# A nanobody against NADH-quinone oxidoreductase subunit I

The target is subunit I of NADH-quinone oxidoreductase from *Bordetella bronchiseptica*.

Target sequence: MEAIKDFFGSLLLTELFKGLRLTGKYFFKRKVTLRYPMEKTPTSARFRGLHALRRYPNGEERCIACKLCEAVCPALAITIESEQRDDGTRRTTRYDIDLTKCIFCGFCEESCPVDSIVETHIHEYHGEKRGDLYFTKDMLLAVGDRYEAEIARRRAEDAPYR

Starting nanobody, 116 residues: QLQLVESGGGLVQAGGSLRLSCTASGSTRTMGWFRQGPGKEREFVAYIKVRSGRTYYADSVKGRFTISRDNAKNTLYLQMNSLKSEDTAVYYCAALPYPDDEPEVWGKGTRVTVSS

The site combines a largely nonpolar patch (target Ile64, Cys66, Leu68, Pro113 and Val114) with a loop carrying target Tyr56 and several charged side chains. Numbering is sequential along each chain, and residues belong to the binder unless labelled as the target's. All structures, and every gain, loss or tie, are computed rather than measured. Each mutant is made from and compared with the parent, the best design so far.

## CDR1 and CDR3

Incorporating T30W is predicted to reduce affinity sharply. In the parent, Thr30 rests against target Pro113 and hydrogen-bonds to its backbone. The mutant has no reliable docked position, so it is only an inference that the bulky indole cannot replace this small polar contact.

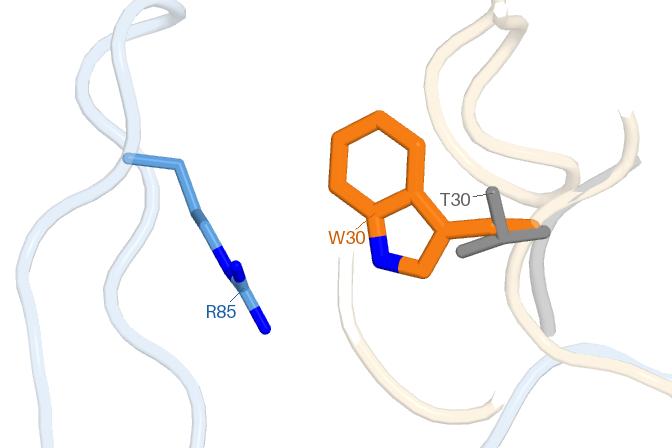
T30W near target Arg85, with the parent laid onto the mutant's pose, the old side chain gray, the new one orange and the target's residues blue. Each close-up shows one of several predicted models, with close polar atoms joined by dashes; the text goes by what most predictions agree on, which may be fewer bonds.

With Y98L+E104Y installed, the nanobody is expected to prove a far inferior binder. Tyr98 has no lasting target contact beforehand, and Glu104 only grazes target Tyr56, Ile64 and Arg91. This mutant also cannot be placed with confidence, and neither substitution can be blamed separately.

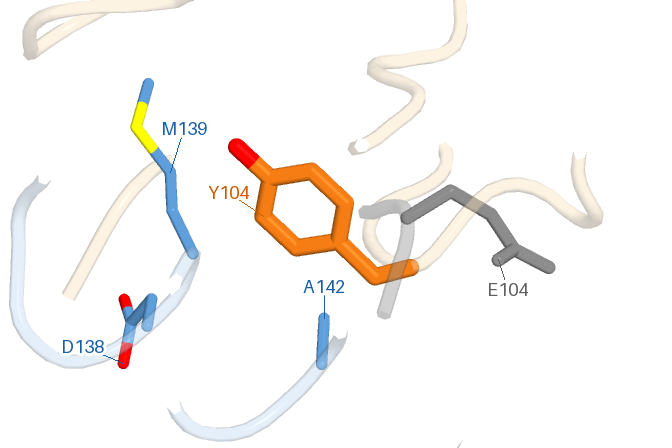
E104Y with target Asp138, Met139 and Ala142, the parent laid onto the mutant's pose.

E102A+P103M leaves the nanobody a much stronger predicted binder, and this mutant becomes the parent. Met103 keeps proline's contact with target Tyr56 and also reaches target Glu60, while position 102 remains peripheral. Leu96 gains contact with target Tyr56, Tyr47 adds a hydrogen bond to the backbone of target Cys112, and Arg29 loses its salt bridge to target Asp115.

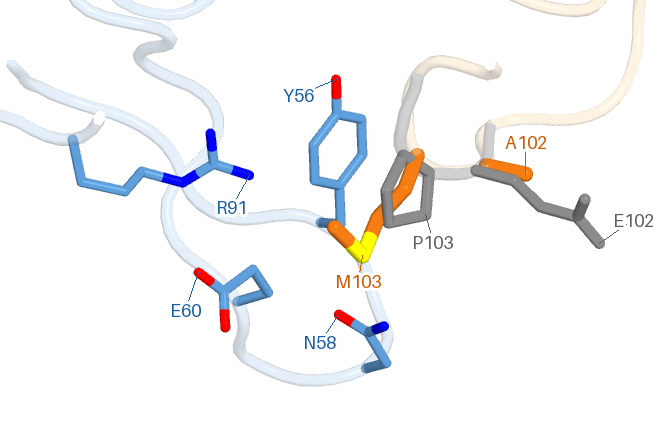
E102A+P103M with target Tyr56, Asn58, Glu60 and Arg91.

The computed effect of M103P on binding is neutral, and Met103 stays. Proline still lies against target Tyr56 but gives up target Glu60, so the longer reach seems dispensable. In this background, that points to E102A as the source of the preceding gain, although alanine's marginal contact does not explain why.

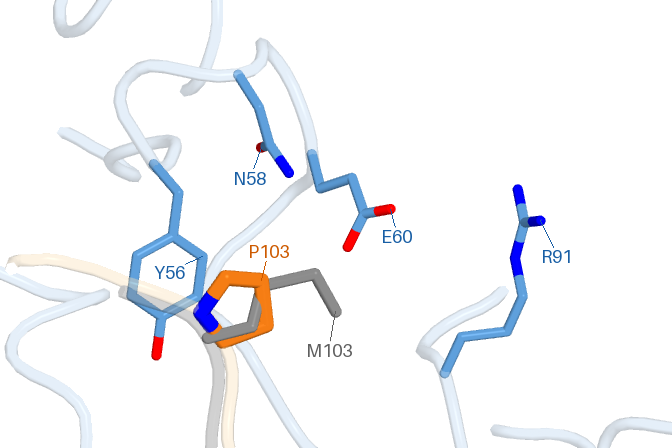
M103P with target Tyr56, Asn58, Glu60 and Arg91.

## The nonpolar patch and its neighbours

Once Y47W+L96V is in the sequence, modelled affinity is slightly lower. Trp47 still covers target Leu68 and Pro113 and adds target Ile64, but lacks tyrosine's hydrogen bonds to the backbone of target Ser111 and Cys112. The shorter Val96 loses leucine's close fit against target Tyr56 and Val114. Either loss could account for the decline.

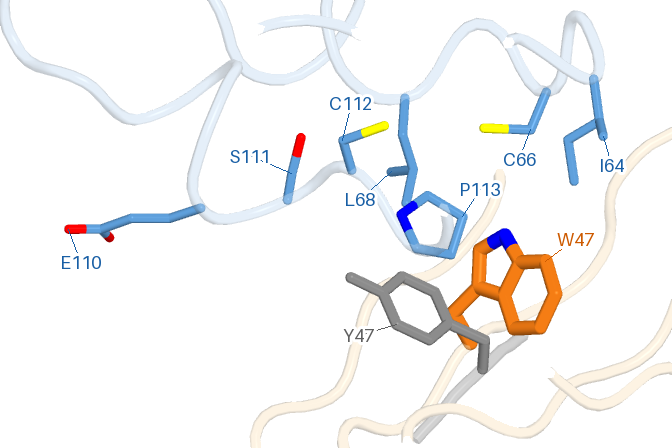
Y47W with target Ile64, Leu68, Ser111, Cys112 and Pro113.

Incorporating M103L is expected to reduce affinity. Leucine retains target Tyr56 but not target Glu60, and Asp101 slips off target Pro57. Proline also forgoes target Glu60 without penalty, so that loss is an insufficient explanation; leucine's particular shape may suit the loop less well.

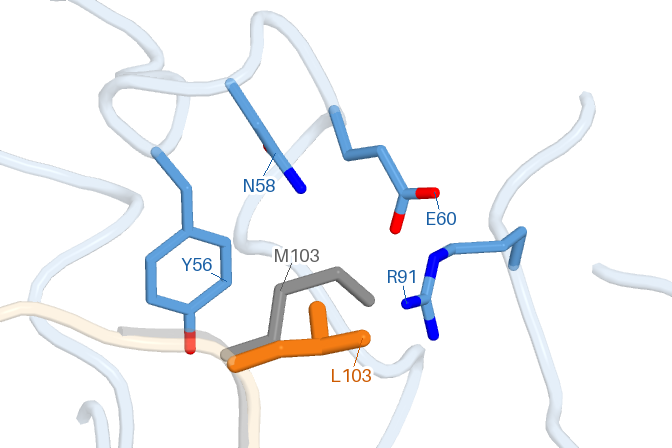
M103L with target Tyr56, Asn58, Glu60 and Arg91.

With R54Y installed in CDR2, the nanobody is predicted to be an equivalent binder, and the parent is kept. Arg54 forms a salt bridge with target Glu110, whereas tyrosine finds no stable partner. The charge pair apparently contributes little, as is common when water competes for both groups.

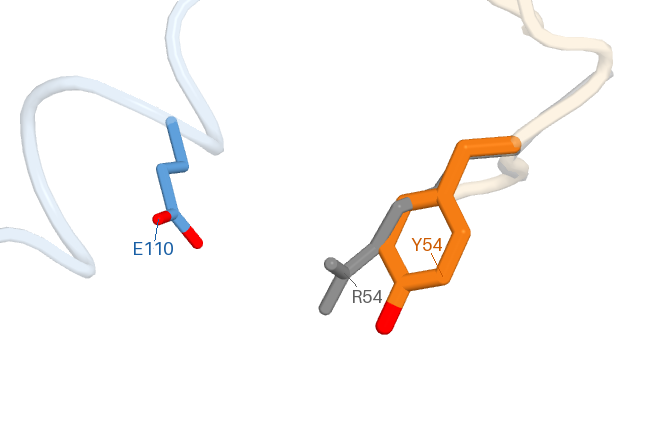
R54Y with target Glu110.

Y56T leaves the nanobody a far weaker binder in the prediction. The binder's Tyr56 lies across target Leu68 and Ser111 and hydrogen-bonds to the backbone of target Glu110. Threonine keeps only target Leu68, and Thr30 also loses its hold on target Pro113. The ring probably provides both nonpolar surface and the reach that the hydroxyl needs.

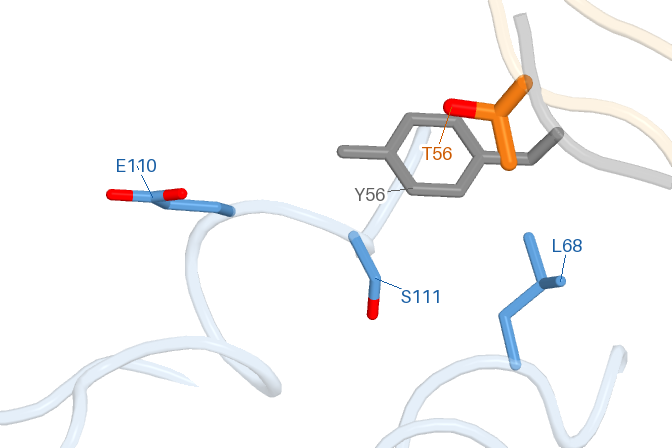
Y56T with target Leu68, Glu110 and Ser111.

The modelled effect of L96M on binding is neutral, so Leu96 remains. Methionine meets the same partners, target Tyr56 and Val114, despite some lost contacts elsewhere. Either sizeable nonpolar side chain seems able to fill this space.

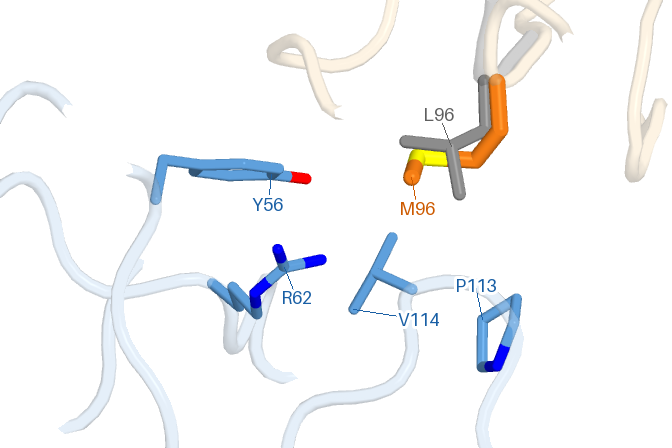
L96M with target Tyr56, Arg62, Pro113 and Val114.

## The loops bearing target Pro113 and Tyr56

Once T30P+A102S is in the sequence, predicted affinity is much lower. Pro30 loses both the packing and the hydrogen bond with target Pro113, and framework residues Glu41 and Arg42 let go of target Gln84. Ser102, like alanine, only brushes target Tyr56. The contacts cast suspicion on position 30, but the pair does not isolate it.

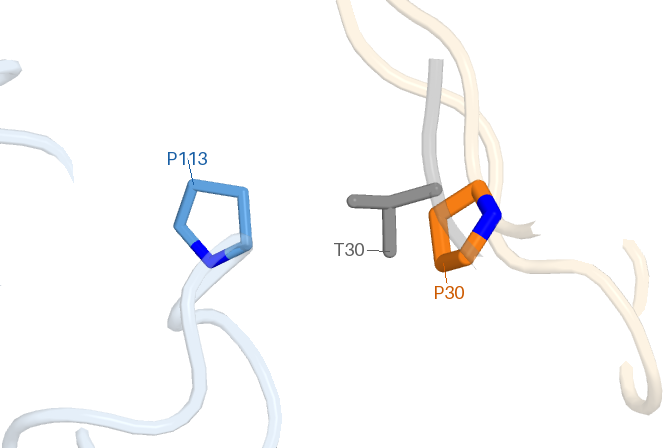
T30P with target Pro113.

Incorporating M103T is not expected to alter affinity, and it is not carried forward. Threonine keeps target Tyr56 and drops target Glu60, as proline does. This again suggests that methionine's length is optional.

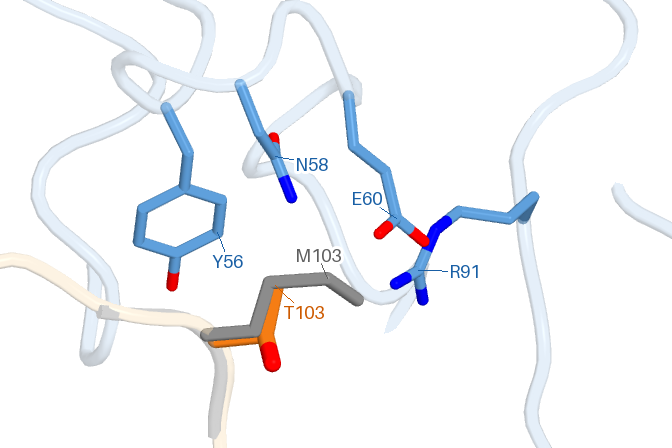
M103T with target Tyr56, Asn58, Glu60 and Arg91.

With R29Y installed, the nanobody is modelled as an equivalent binder, and the parent stands. Arg29 only skims target Asp115, while tyrosine settles against target Arg162. The salt bridges from Arg54 to target Glu110 and from Asp101 to target Arg62 disappear, so gains and losses may cancel.

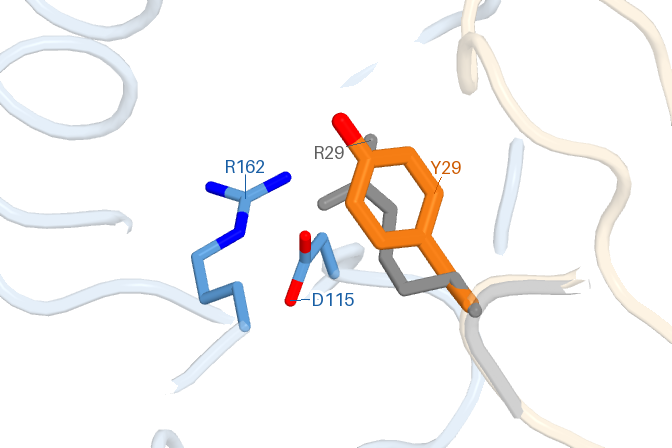
R29Y with target Asp115 and Arg162.

R29N leaves the nanobody a slightly stronger predicted binder and joins E102A+P103M in the parent. Asn29 makes no persistent target contact, and nothing else shifts, so the contacts do not explain the gain. Removing a positive charge that sits near target Arg62 in some models might help, although the uncharged tyrosine brings no such benefit.

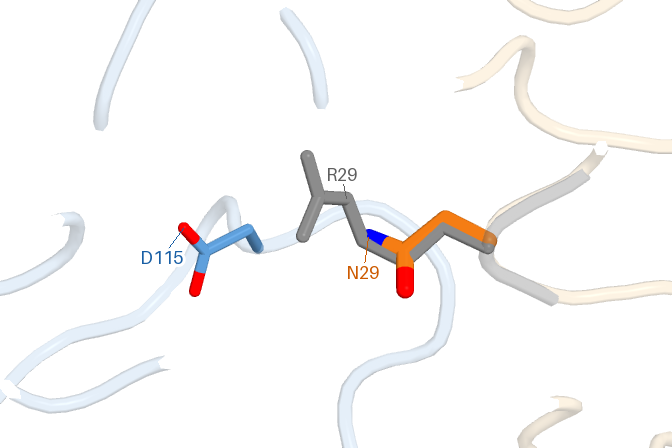
R29N with target Asp115.

The predicted effect of T30V+D101M on binding is strongly negative. Valine matches threonine's shape and still touches target Pro113, but has no hydroxyl to bond with its backbone. Met101 gives up aspartate's salt bridge to target Arg62 and its contact with target Pro57. Each substitution removes a polar interaction, and either or both may be responsible.

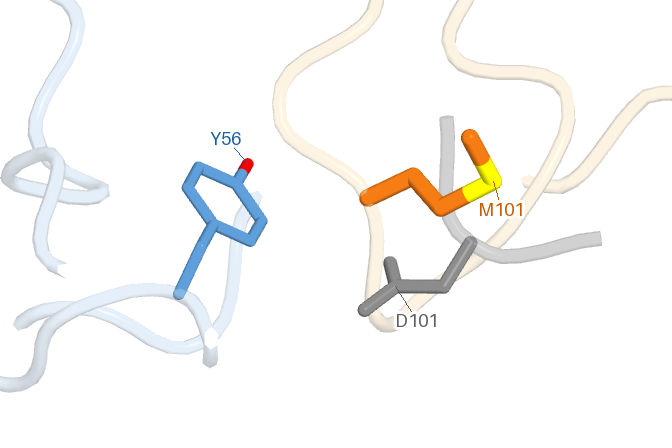
D101M with target Tyr56, the parent laid onto the mutant's pose.

Once A102E+M103P is in the sequence, computed affinity is essentially unchanged, and the parent is retained. Both starting residues return, with Glu102 grazing target Tyr56 and Pro103 resting on it. The large earlier benefit of replacing them therefore seems to depend on context. Asn29 is now present, and a new salt bridge from Asp100 to target Arg62 may compensate.

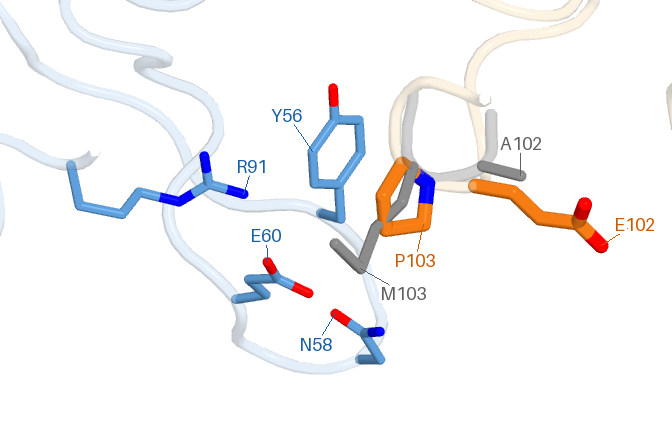
A102E+M103P with target Tyr56, Asn58, Glu60 and Arg91.

## Around target Arg62, Arg91 and Glu110

Incorporating D101F+E104D is predicted to reduce affinity greatly. Phe101 loses the contact with target Pro57 and the salt bridge to target Arg62. In this parent, Glu104 hydrogen-bonds to target Tyr56, lies against target Ile64 and pairs with target Arg91; the shorter aspartate manages only a backbone hydrogen bond to target Tyr56. CDR3 plausibly suffers from losing support at both positions, though their shares are unknown.

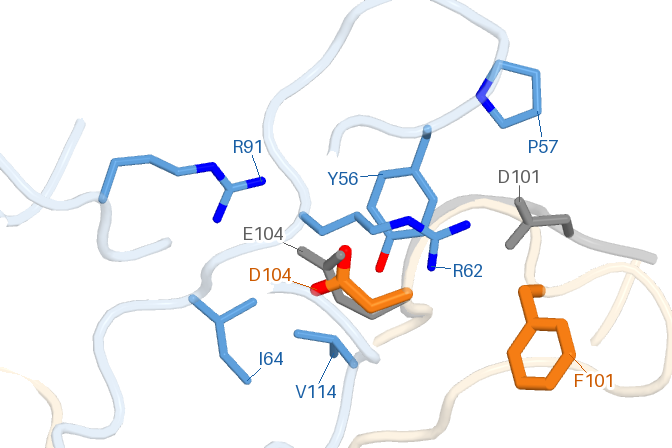
D101F+E104D with target Tyr56, Pro57, Arg62, Ile64 and Arg91.

With R54K installed, the nanobody is expected to bind equally well, and Arg54 stays. Lysine preserves the positive charge and the salt bridge to target Glu110. Since tyrosine is also tolerated, this position appears permissive.

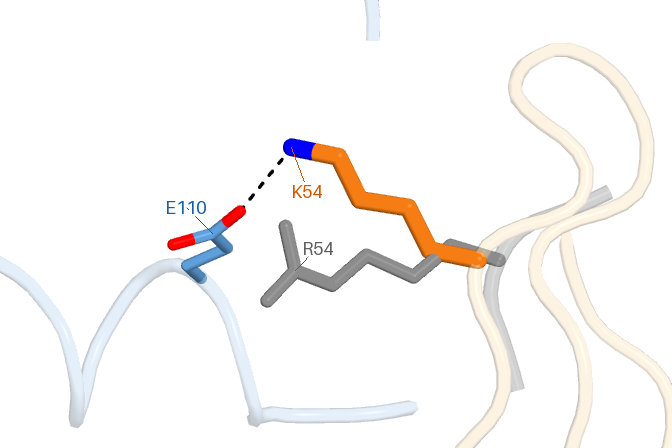
R54K with target Glu110.

M103P, now alongside Asn29, leaves the nanobody an equally good binder by prediction and is not adopted. Proline again holds target Tyr56 without target Glu60. Asp100 takes over from Asp101 as the partner of target Arg62, suggesting that the loop can satisfy this charge in more than one way.

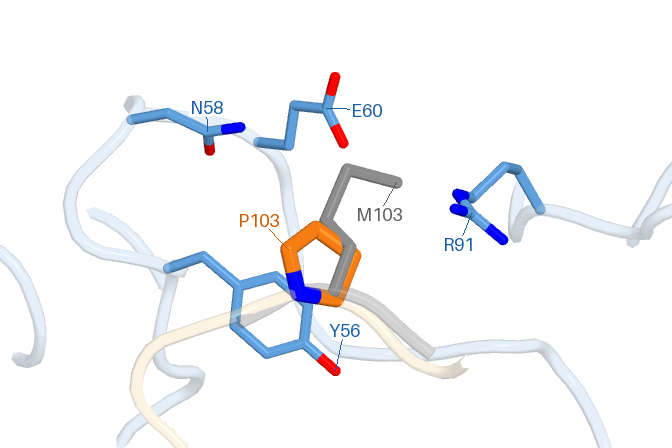
M103P with target Tyr56, Asn58, Glu60 and Arg91.

The computed effect of E104Y on binding is slightly positive, and the substitution is kept. Tyr104 gives up the salt bridge to target Arg91, but makes a backbone hydrogen bond to target Tyr56 and covers target Val114 as well as target Ile64. The added nonpolar contact probably outweighs the lost charge pair. The earlier setback with Y98L+E104Y may thus reflect Y98L or the different parent.

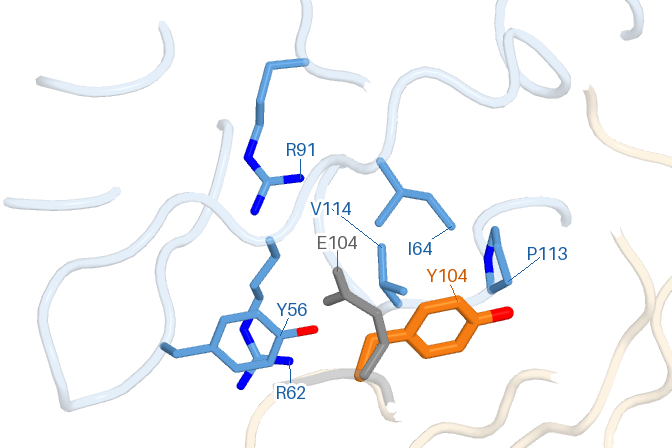
E104Y with target Tyr56, Ile64, Arg91 and Val114.

## The whole interface

The best design carries R29N+E102A+P103M+E104Y. It is predicted to bind far better than the starting nanobody, with a confidently modelled interface.

Final sequence: QLQLVESGGGLVQAGGSLRLSCTASGSTNTMGWFRQGPGKEREFVAYIKVRSGRTYYADSVKGRFTISRDNAKNTLYLQMNSLKSEDTAVYYCAALPYPDDAMYVWGKGTRVTVSS

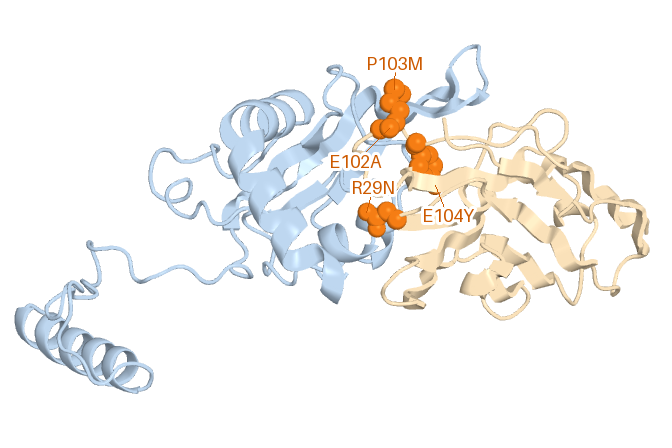
The final complex, with the target pale blue, the binder pale orange and the side chains that differ from the start as orange spheres.

The predictions favor a binder that covers the nonpolar patch while hydrogen-bonding to the target backbone from Glu110 to Pro113. That means a small hydroxyl-bearing threonine at binder position 30, tyrosine at 56 and, less certainly, tyrosine at 47. Leucine or methionine suits position 96, and tyrosine has a slight edge at 104. An acidic residue facing target Arg62, here Asp101, appears useful, although it is only ever replaced together with another residue. Phe34 and Phe44 also cover the patch, and Glu41 pairs with target Arg90, but these remain untested.

Binder positions 29, 54, 102 and 103 allow more latitude, with a small preference for asparagine at 29, a context-dependent one for alanine at 102, and methionine, proline or threonine over leucine at 103. The predictions chiefly discourage adding bulk or removing the hydroxyl at 30, shortening the binder's Tyr56, and stripping the contacts of positions 101 and 104 together.